The target was a DUF5640 domain-containing protein from Sphingobacteriaceae.

Target sequence: MMKNYLQYIVISFFVIVFTSCKNPAEKNKIMGNWRSEDKKTGLKITAKEFTLDEGEDPIAESYFVKGDTIFTSYEGAQPYTKFAVKDLTDKSMTLVYPDSTTVTFVR

Starting binder sequence: SMSFFRAYKRLMRMVRNLRRNAAQMSEQERRERRQEIYQFAQQIEAEHDLTEEQRQRLVRVVARQ

Computed backbone of the complex, before any changes:
């Protein structure tokens, strides 16, 4: 009787294990020079500036991080531009753009 | 078609290029760049159903030129 319930507990536990918790984007973890996987986009994040280089004259923006989101501004103007950070590792991160497109960056 | 985010980003590049290079431009070149900026902003407004927030971003950018 108790052995039959163990099988259901294992299956239920296995489903729960897939609960994904996003790690907060920490400023020191995202700083650096990144390249998109297709190599068409550069991203440079310094202590003060966030610069996307999509093959045109790129603009450095000021930024801050809150939770999993990078908030950027053009010349201090609000409202902020928001990039959600997903799957952050030492070598990779995925940004979700304001238009919902995603780009995976590597280094 | 281009999303508002990407169209706005292109507009900001046009504005920054004018600002950074104005001292090396003739008055005619500066006028031409400002006209291109105004025309592109009008195109963004015509092609998108802008929220009030988005419209205010456009107005702010263009008014500084």
């Amino acid at each position: 009787m108790m052995k039959n319930y163990l099988q259901y507990i294992v299956i239920s536990f296995f489903v729960i294990v897939f609960t994904s918790c996003k790690n907060p984007a920490e400023k020191n973890k995202i700083m650096g020079n990144w390249r998109s996987e297709d190599k068409k986009t550069g991203l440079k994040i310094t202590a003060k500036e966030f610069t996307l280089d999509e093959g045109e004259d790129p603009i450095a923006e000021s930024y801050f991080v809150k939770g999993d989101t990078i908030f950027t501004s053009y010349e201090g103007a609000q409202p902020y531009t928001k990039f959600a950070v997903k799957d952050l590792t030492d070598k990779s991160m995925t940004l979700v753009y304001p238009d919902s497109t995603t780009v995976t960056f590597v280094r | 078609s281009m999303s508002f985010f990407r169209a706005y980003k292109r507009l900001m590049r046009m504005v920054r290029n004018l600002r950074r290079n104005a001292a090396q431009m003739s008055e005619q070149e500066r006028r031409e760049r400002r006209q291109e900026i105004y025309q592109f902003a009008q195109q963004i407004e015509a092609e998108h159903d802008l929220t009030e927030e988005q419209r205010q971003r456009l107005v702010r950018v263009v008014a500084r030129q």

All structures and outcomes here were computed, and none has been tested by experiment.

The first variant combined N17R in the binder's first helix with R57M in its third, and predicted binding was stronger. The starting design could not be placed reliably on the target, but now Met57 rested against target Pro79 and Arg17 grazed target Asp57. Methionine suits a nonpolar proline ring and arginine suits an acid, so either swap may have helped. This variant became the parent sequence.

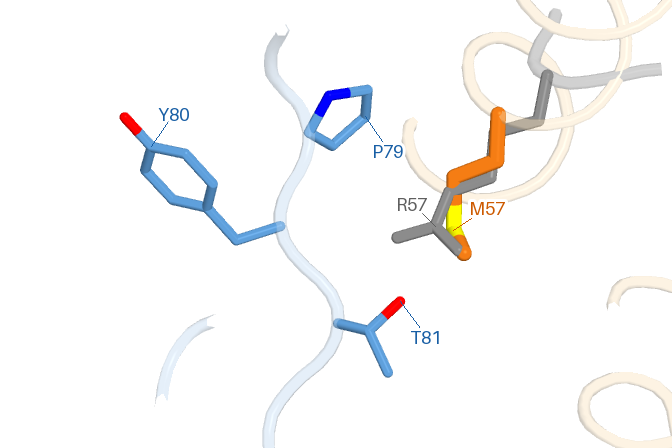
R57M near target Pro79, Tyr80 and Thr81, with the old side chain in gray, the new one in orange and target residues in blue. Dashes in these pictures mark polar contacts in a single prediction; some don't hold up in repeat predictions, and the text doesn't count them.

R13M, in the first helix, was predicted to be damaging. Arg13 had lain against target Glu56 and Asp57, whereas methionine touched Asp57 and Ile59. Binder Arg17 settled more closely against Asp57, but that apparently did not make up for losing a positive charge beside two acids.

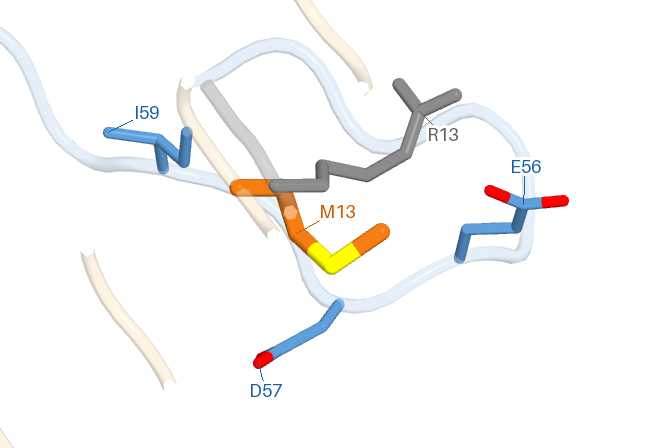
R13M beside target Glu56, Asp57 and Ile59.

Q56F, in the third helix, left predicted binding about the same and was not kept. Phenylalanine only brushed target Pro79, where glutamine had made fuller contact, while binder Arg16 gained a salt bridge to target Asp57. The two changes may have offset each other.

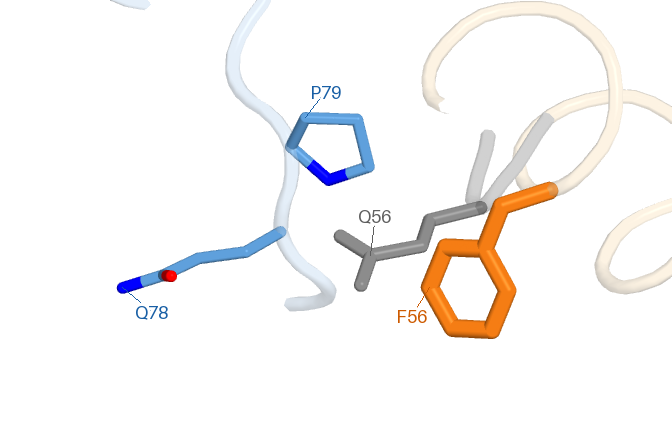
Q56F with target Gln78 and Pro79.

With R60N, further along that helix, predicted binding was much stronger. Arg60 had leaned on target Ala77 and Gln78 and hydrogen-bonded to the Gln78 backbone. Asparagine kept just the hydrogen bond. A shorter, less flexible side chain may make that bond at lower cost, though the contacts alone hardly explain so large a gain. The swap joined the parent sequence.

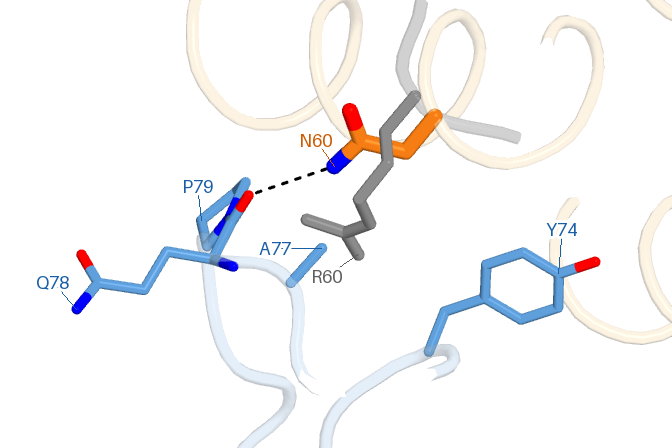
R60N among target Tyr74, Ala77, Gln78 and Pro79.

Pairing R10K with R17N in the first helix weakened predicted binding. Neither residue at position 10 engaged the target consistently. Arg17, however, by now formed a salt bridge with target Asp57, which neutral asparagine scarcely reached, and binder Val61 also lost contact with target Tyr74. The missing bridge is a likely cause, although the swaps were not separated.

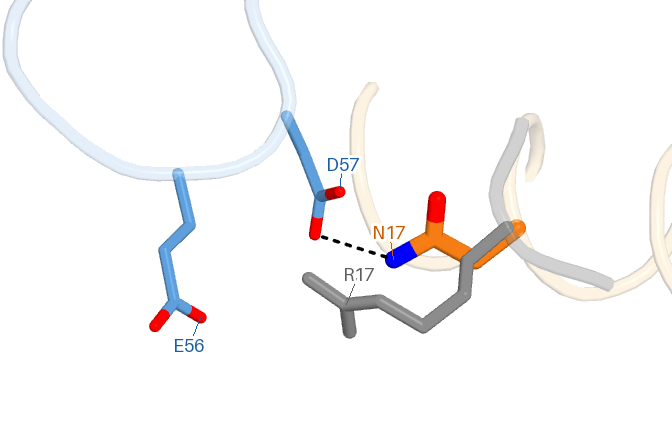
R17N next to target Glu56 and Asp57.

The next variant carried F5Y and R20Y in the first helix and E53Y in the third, and was predicted to be very damaging. Phe5 had nestled among target Thr81, Phe83, Tyr97, Pro98 and Asp99, and tyrosine traded the Thr81 contact for one with Leu52. Binder position 20 lost its faint touch on target Asp57. Tyr53 kept target Pro79 and added Tyr80 and Lys82, with a hydrogen bond to the Tyr80 backbone. These extra contacts did not rescue the variant, and no single swap could be blamed.

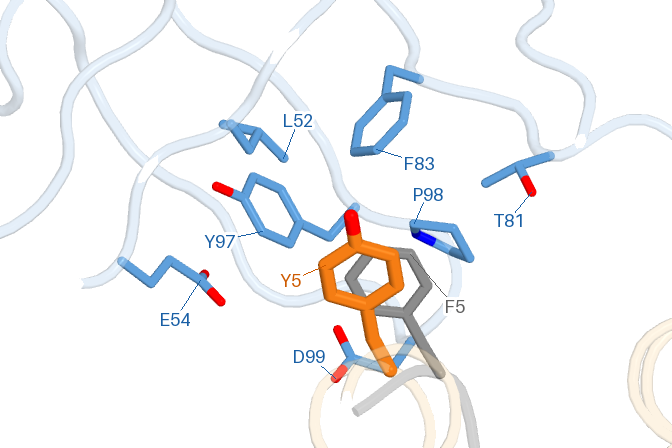
F5Y amid target Leu52, Thr81, Phe83, Tyr97, Pro98 and Asp99.

F5E alone made predicted binding much weaker. With glutamate in place of the ring, the binder no longer had a dependable position on the target. A carboxylate is probably a poor match for the rings of target Phe83, Tyr97 and Pro98, and nearby Asp99 may repel it.

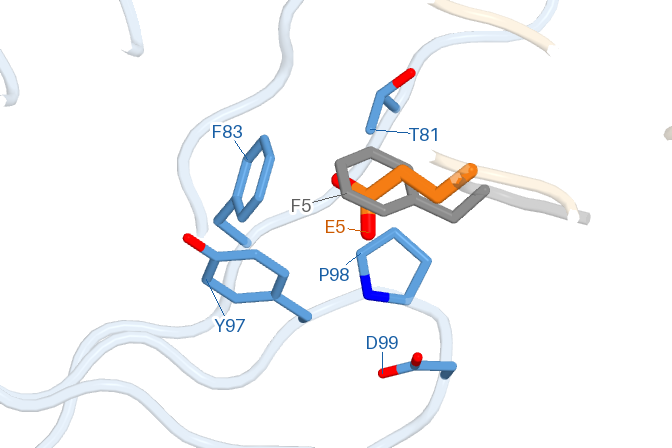
F5E with target Thr81, Phe83, Tyr97, Pro98 and Asp99.

Predicted binding was weaker with N60H in the third helix. Histidine made a hydrogen bond to the backbone of target Gln78, just as asparagine had, so the contacts did not explain the loss. Taken with the arginine result, it suggested that a compact side chain fits better here.

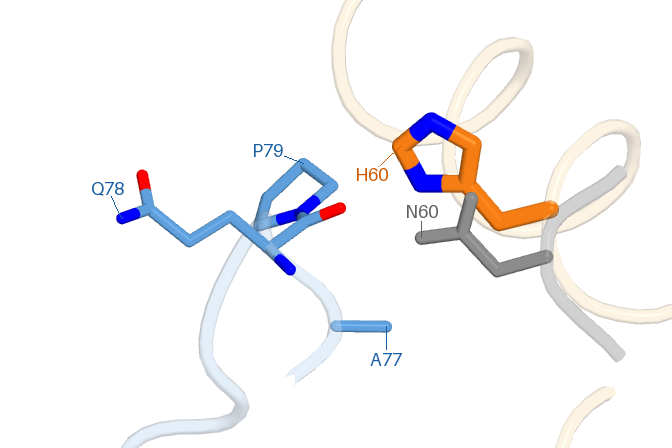
N60H alongside target Ala77, Gln78 and Pro79.

R20K, in the first helix, was predicted to be tolerated, with no real change, and the parent sequence kept its arginine. Both side chains only skimmed target Asp57, as might be expected for a conservative swap at the rim. Binder Arg13 lost contact with target Ile59 at no evident cost.

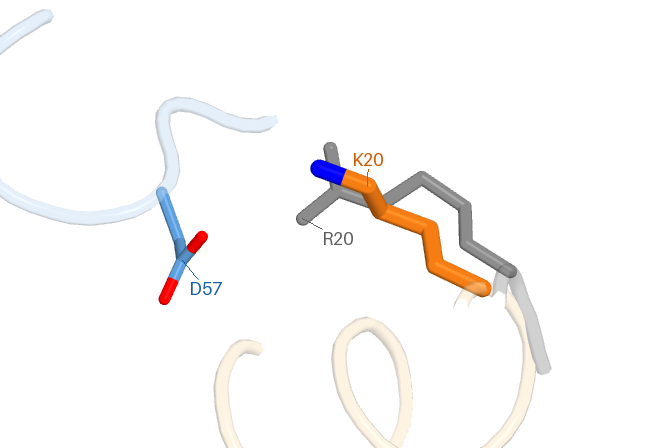
R20K near target Asp57.

K9N in the first helix and M57I in the third together gave much weaker predicted binding. Lys9 had formed a salt bridge with target Glu61 and Met57 had covered target Pro79, but this variant could not be placed with any certainty. The lost charge, the shorter branched side chain at 57, or both could have been responsible.

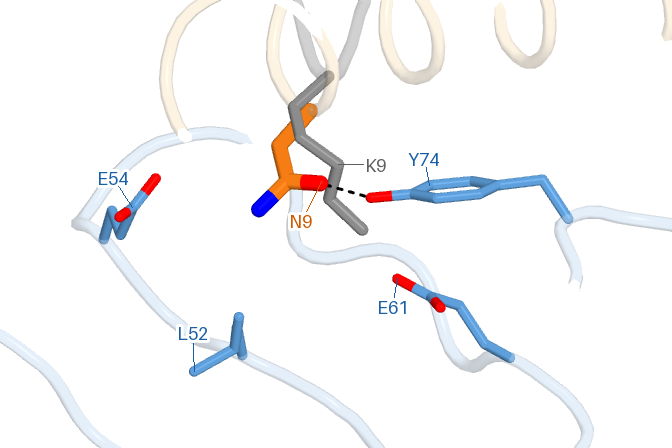
K9N with target Leu52, Glu54, Glu61 and Tyr74.

The first-helix swap R16L was predicted to be highly damaging. Leucine preserved arginine's contact with target Ile59 and added Tyr74, but its neighbours suffered: binder Met12 came away from target Ile59 and Glu61, and binder Arg13 from target Asp57. A long, positive side chain may help seat this helix on the acidic surface.

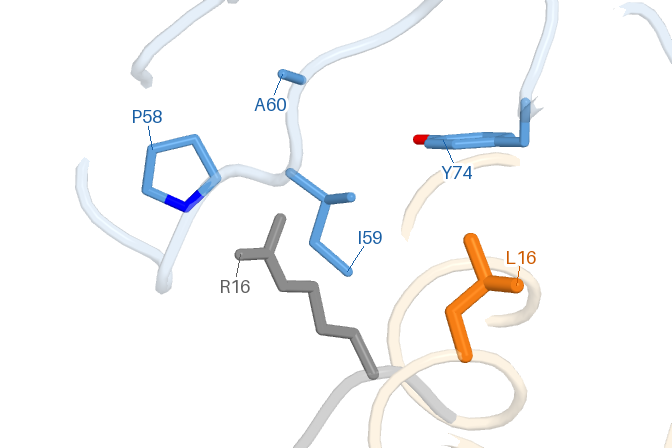
R16L beside target Pro58, Ile59, Ala60 and Tyr74.

With F5T, predicted binding was far weaker. The binder's placement became uncertain, as it had with glutamate. Since threonine is uncharged, repulsion could not account for both results, and the likelier common cause was losing the large ring that lay against target Phe83, Tyr97 and Pro98.

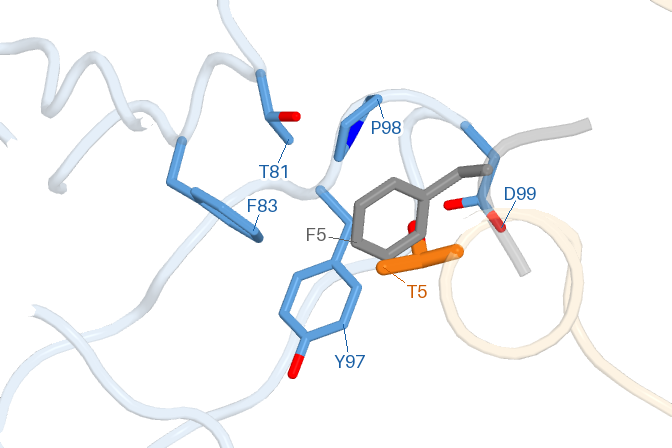
F5T among target Thr81, Phe83, Tyr97, Pro98 and Asp99.

V59R, in the third helix, was predicted to be advantageous and was carried forward. Neither valine nor arginine made lasting contact with the target, and binder Arg19 actually lost a hydrogen bond to target Tyr74. The contacts therefore offered no reason for the gain.

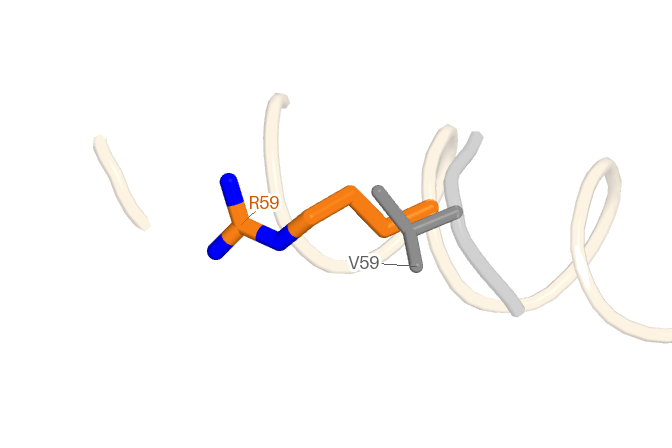
V59R, with no target residue near enough to draw.

Combining F5E, R16K and R17M in the first helix left predicted binding much weaker. In the parent sequence, Phe5 occupied its aromatic patch, Arg16 touched target Ile59 and hydrogen-bonded to the Pro58 backbone, and Arg17 paired with target Asp57. The variant had no reliable binding arrangement. F5E had done as much alone, so little could be learned about the other two swaps.

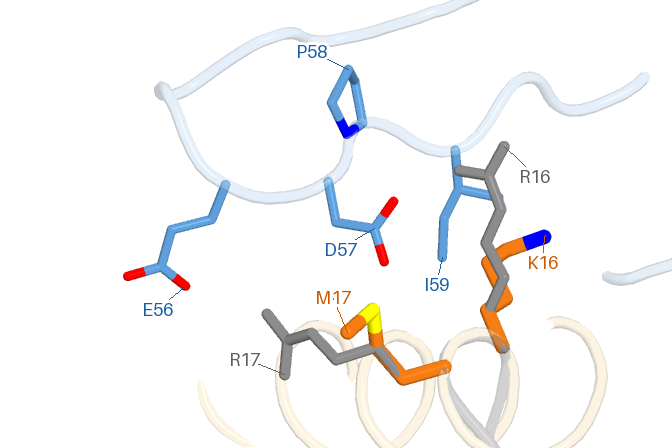
R16K and R17M, laid onto the parent sequence's pose, with target Glu56, Asp57, Pro58 and Ile59.

A23S, in the first helix, made essentially no difference to predicted binding and was not retained. Neither alanine nor serine held a contact with the target, consistent with a small change outside the interface.

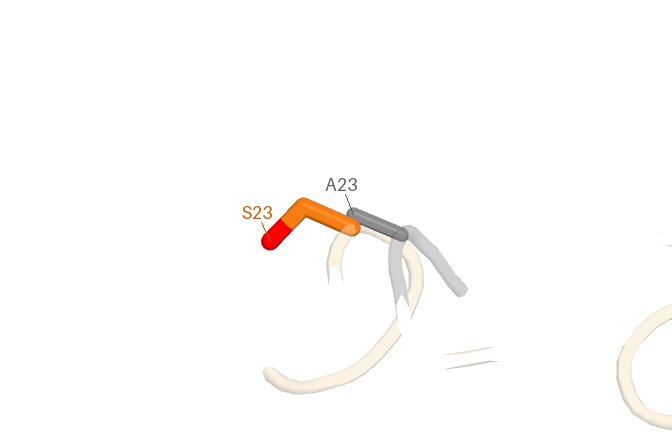
A23S, with no target residue within drawing range.

Predicted binding was stronger when Y38L and Q39D in the second helix were combined with Q65A at the binder's C-terminus. None of these positions engaged the target steadily before or after. An effect on the binder's own fold is conceivable, but the contacts did not show a cause. All three swaps entered the parent sequence.

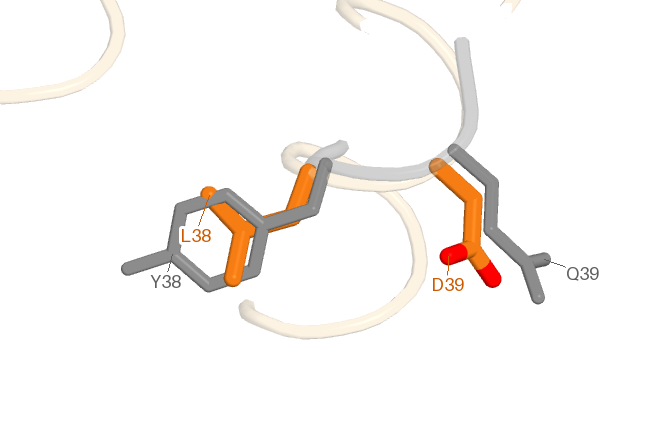
Y38L and Q39D, with no target residue close enough to appear.

A variant with M12F and R20H in the first helix and Q56R in the third was predicted to be severely damaging. Met12 had fitted among target Ile59, Glu61 and Tyr74, and the stiffer phenylalanine lost Glu61. His20 gave up arginine's marginal contact with target Asp57, Arg56 hardly reached target Pro79, and binder Val61 parted from target Tyr74. Both helices loosened their hold, but the responsible swap was not isolated.

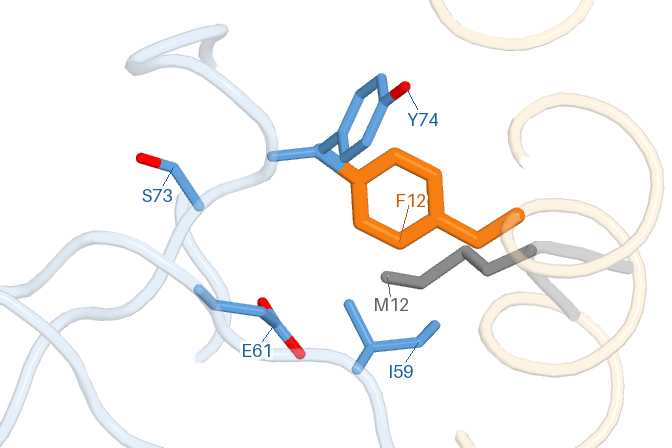
M12F amid target Ile59, Glu61, Ser73 and Tyr74.

F5V together with E53I made predicted binding far weaker. Ile53 met target Pro79 as glutamate had. Val5 still reached target Phe83, Tyr97 and Pro98, but not Thr81 or Asp99, and Asp99 also lost its hydrogen bond to binder Ser3 and its salt bridge to binder Arg6. This pointed toward the smaller residue at position 5, without excluding a part for E53I.

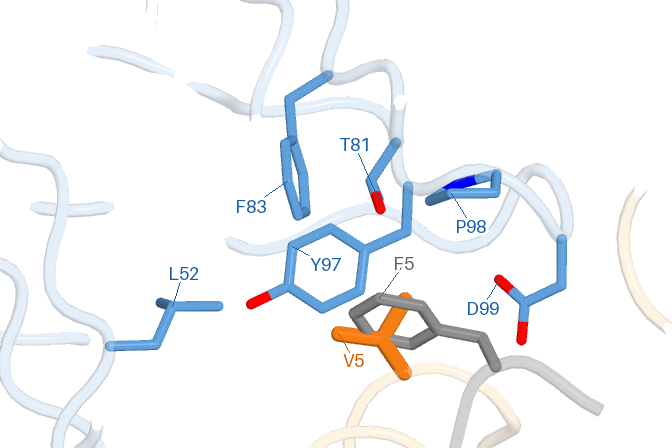
F5V with target Leu52, Thr81, Phe83, Tyr97, Pro98 and Asp99.

F4K, at the start of the first helix, was predicted to be damaging. Neither residue made a persistent target contact, yet binder Phe5 lost target Thr81 and binder Arg6 lost its salt bridge to target Asp99. Phe4 may help hold these neighbours in position.

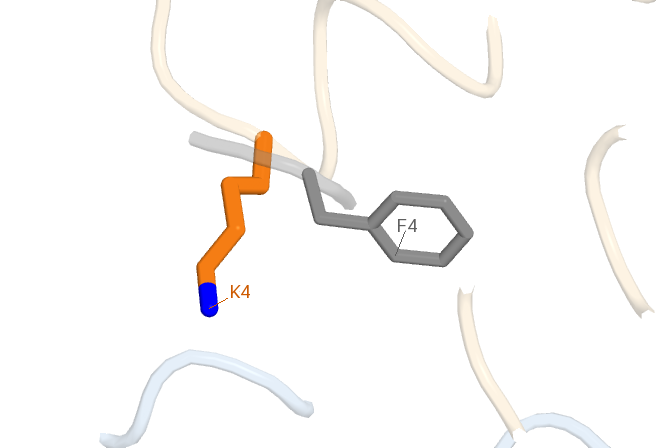
F4K, with no target residue near enough to show.

The best design overall carried N17R, Y38L, Q39D, R57M, V59R, R60N and Q65A. Its predicted binding was much stronger than that of the starting design, and its interface was modelled with confidence.

Final binder sequence: SMSFFRAYKRLMRMVRRLRRNAAQMSEQERRERRQEILDFAQQIEAEHDLTEEQRQMLRNVVARA

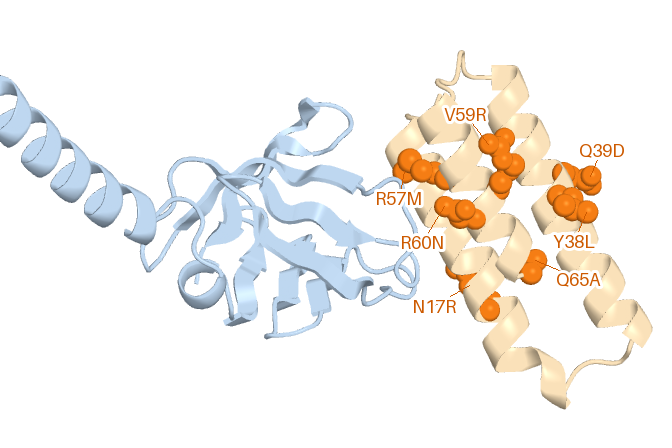
The whole final complex, with the target in pale blue, the binder in pale orange and the side chains that differ from the start as orange spheres.

For this target, the predictions favored phenylalanine at binder position 5, set against target Phe83, Tyr97 and Pro98, with binder Phe4 retained and Ser3 and Arg6 holding target Asp99. Along the rest of the first helix, they favored long, positive side chains facing the target's acids: Lys9 to Glu61, Arg13 to Glu56, Arg16 and Arg17 to Asp57, and Arg19 to Glu75. Single swaps supported this most directly at positions 13 and 16. Among these charges, the binder's flexible Met12 lay against target Ile59, Glu61 and Tyr74.

On the third helix, the clearest preference was for a compact asparagine at 60, hydrogen-bonded to the backbone of target Gln78. Around it, binder Glu53, Gln56 and Met57 gathered on target Pro79, binder Val61 and Arg64 met target Tyr74, and Arg64 also paired with target Glu75. The predictions argued against replacing the ring at 5, trading arginine at 13 or 16 for a nonpolar residue, or putting a larger side chain at 60. Added contacts were no guarantee of stronger predicted binding, and positions outside the interface could shift it in either direction.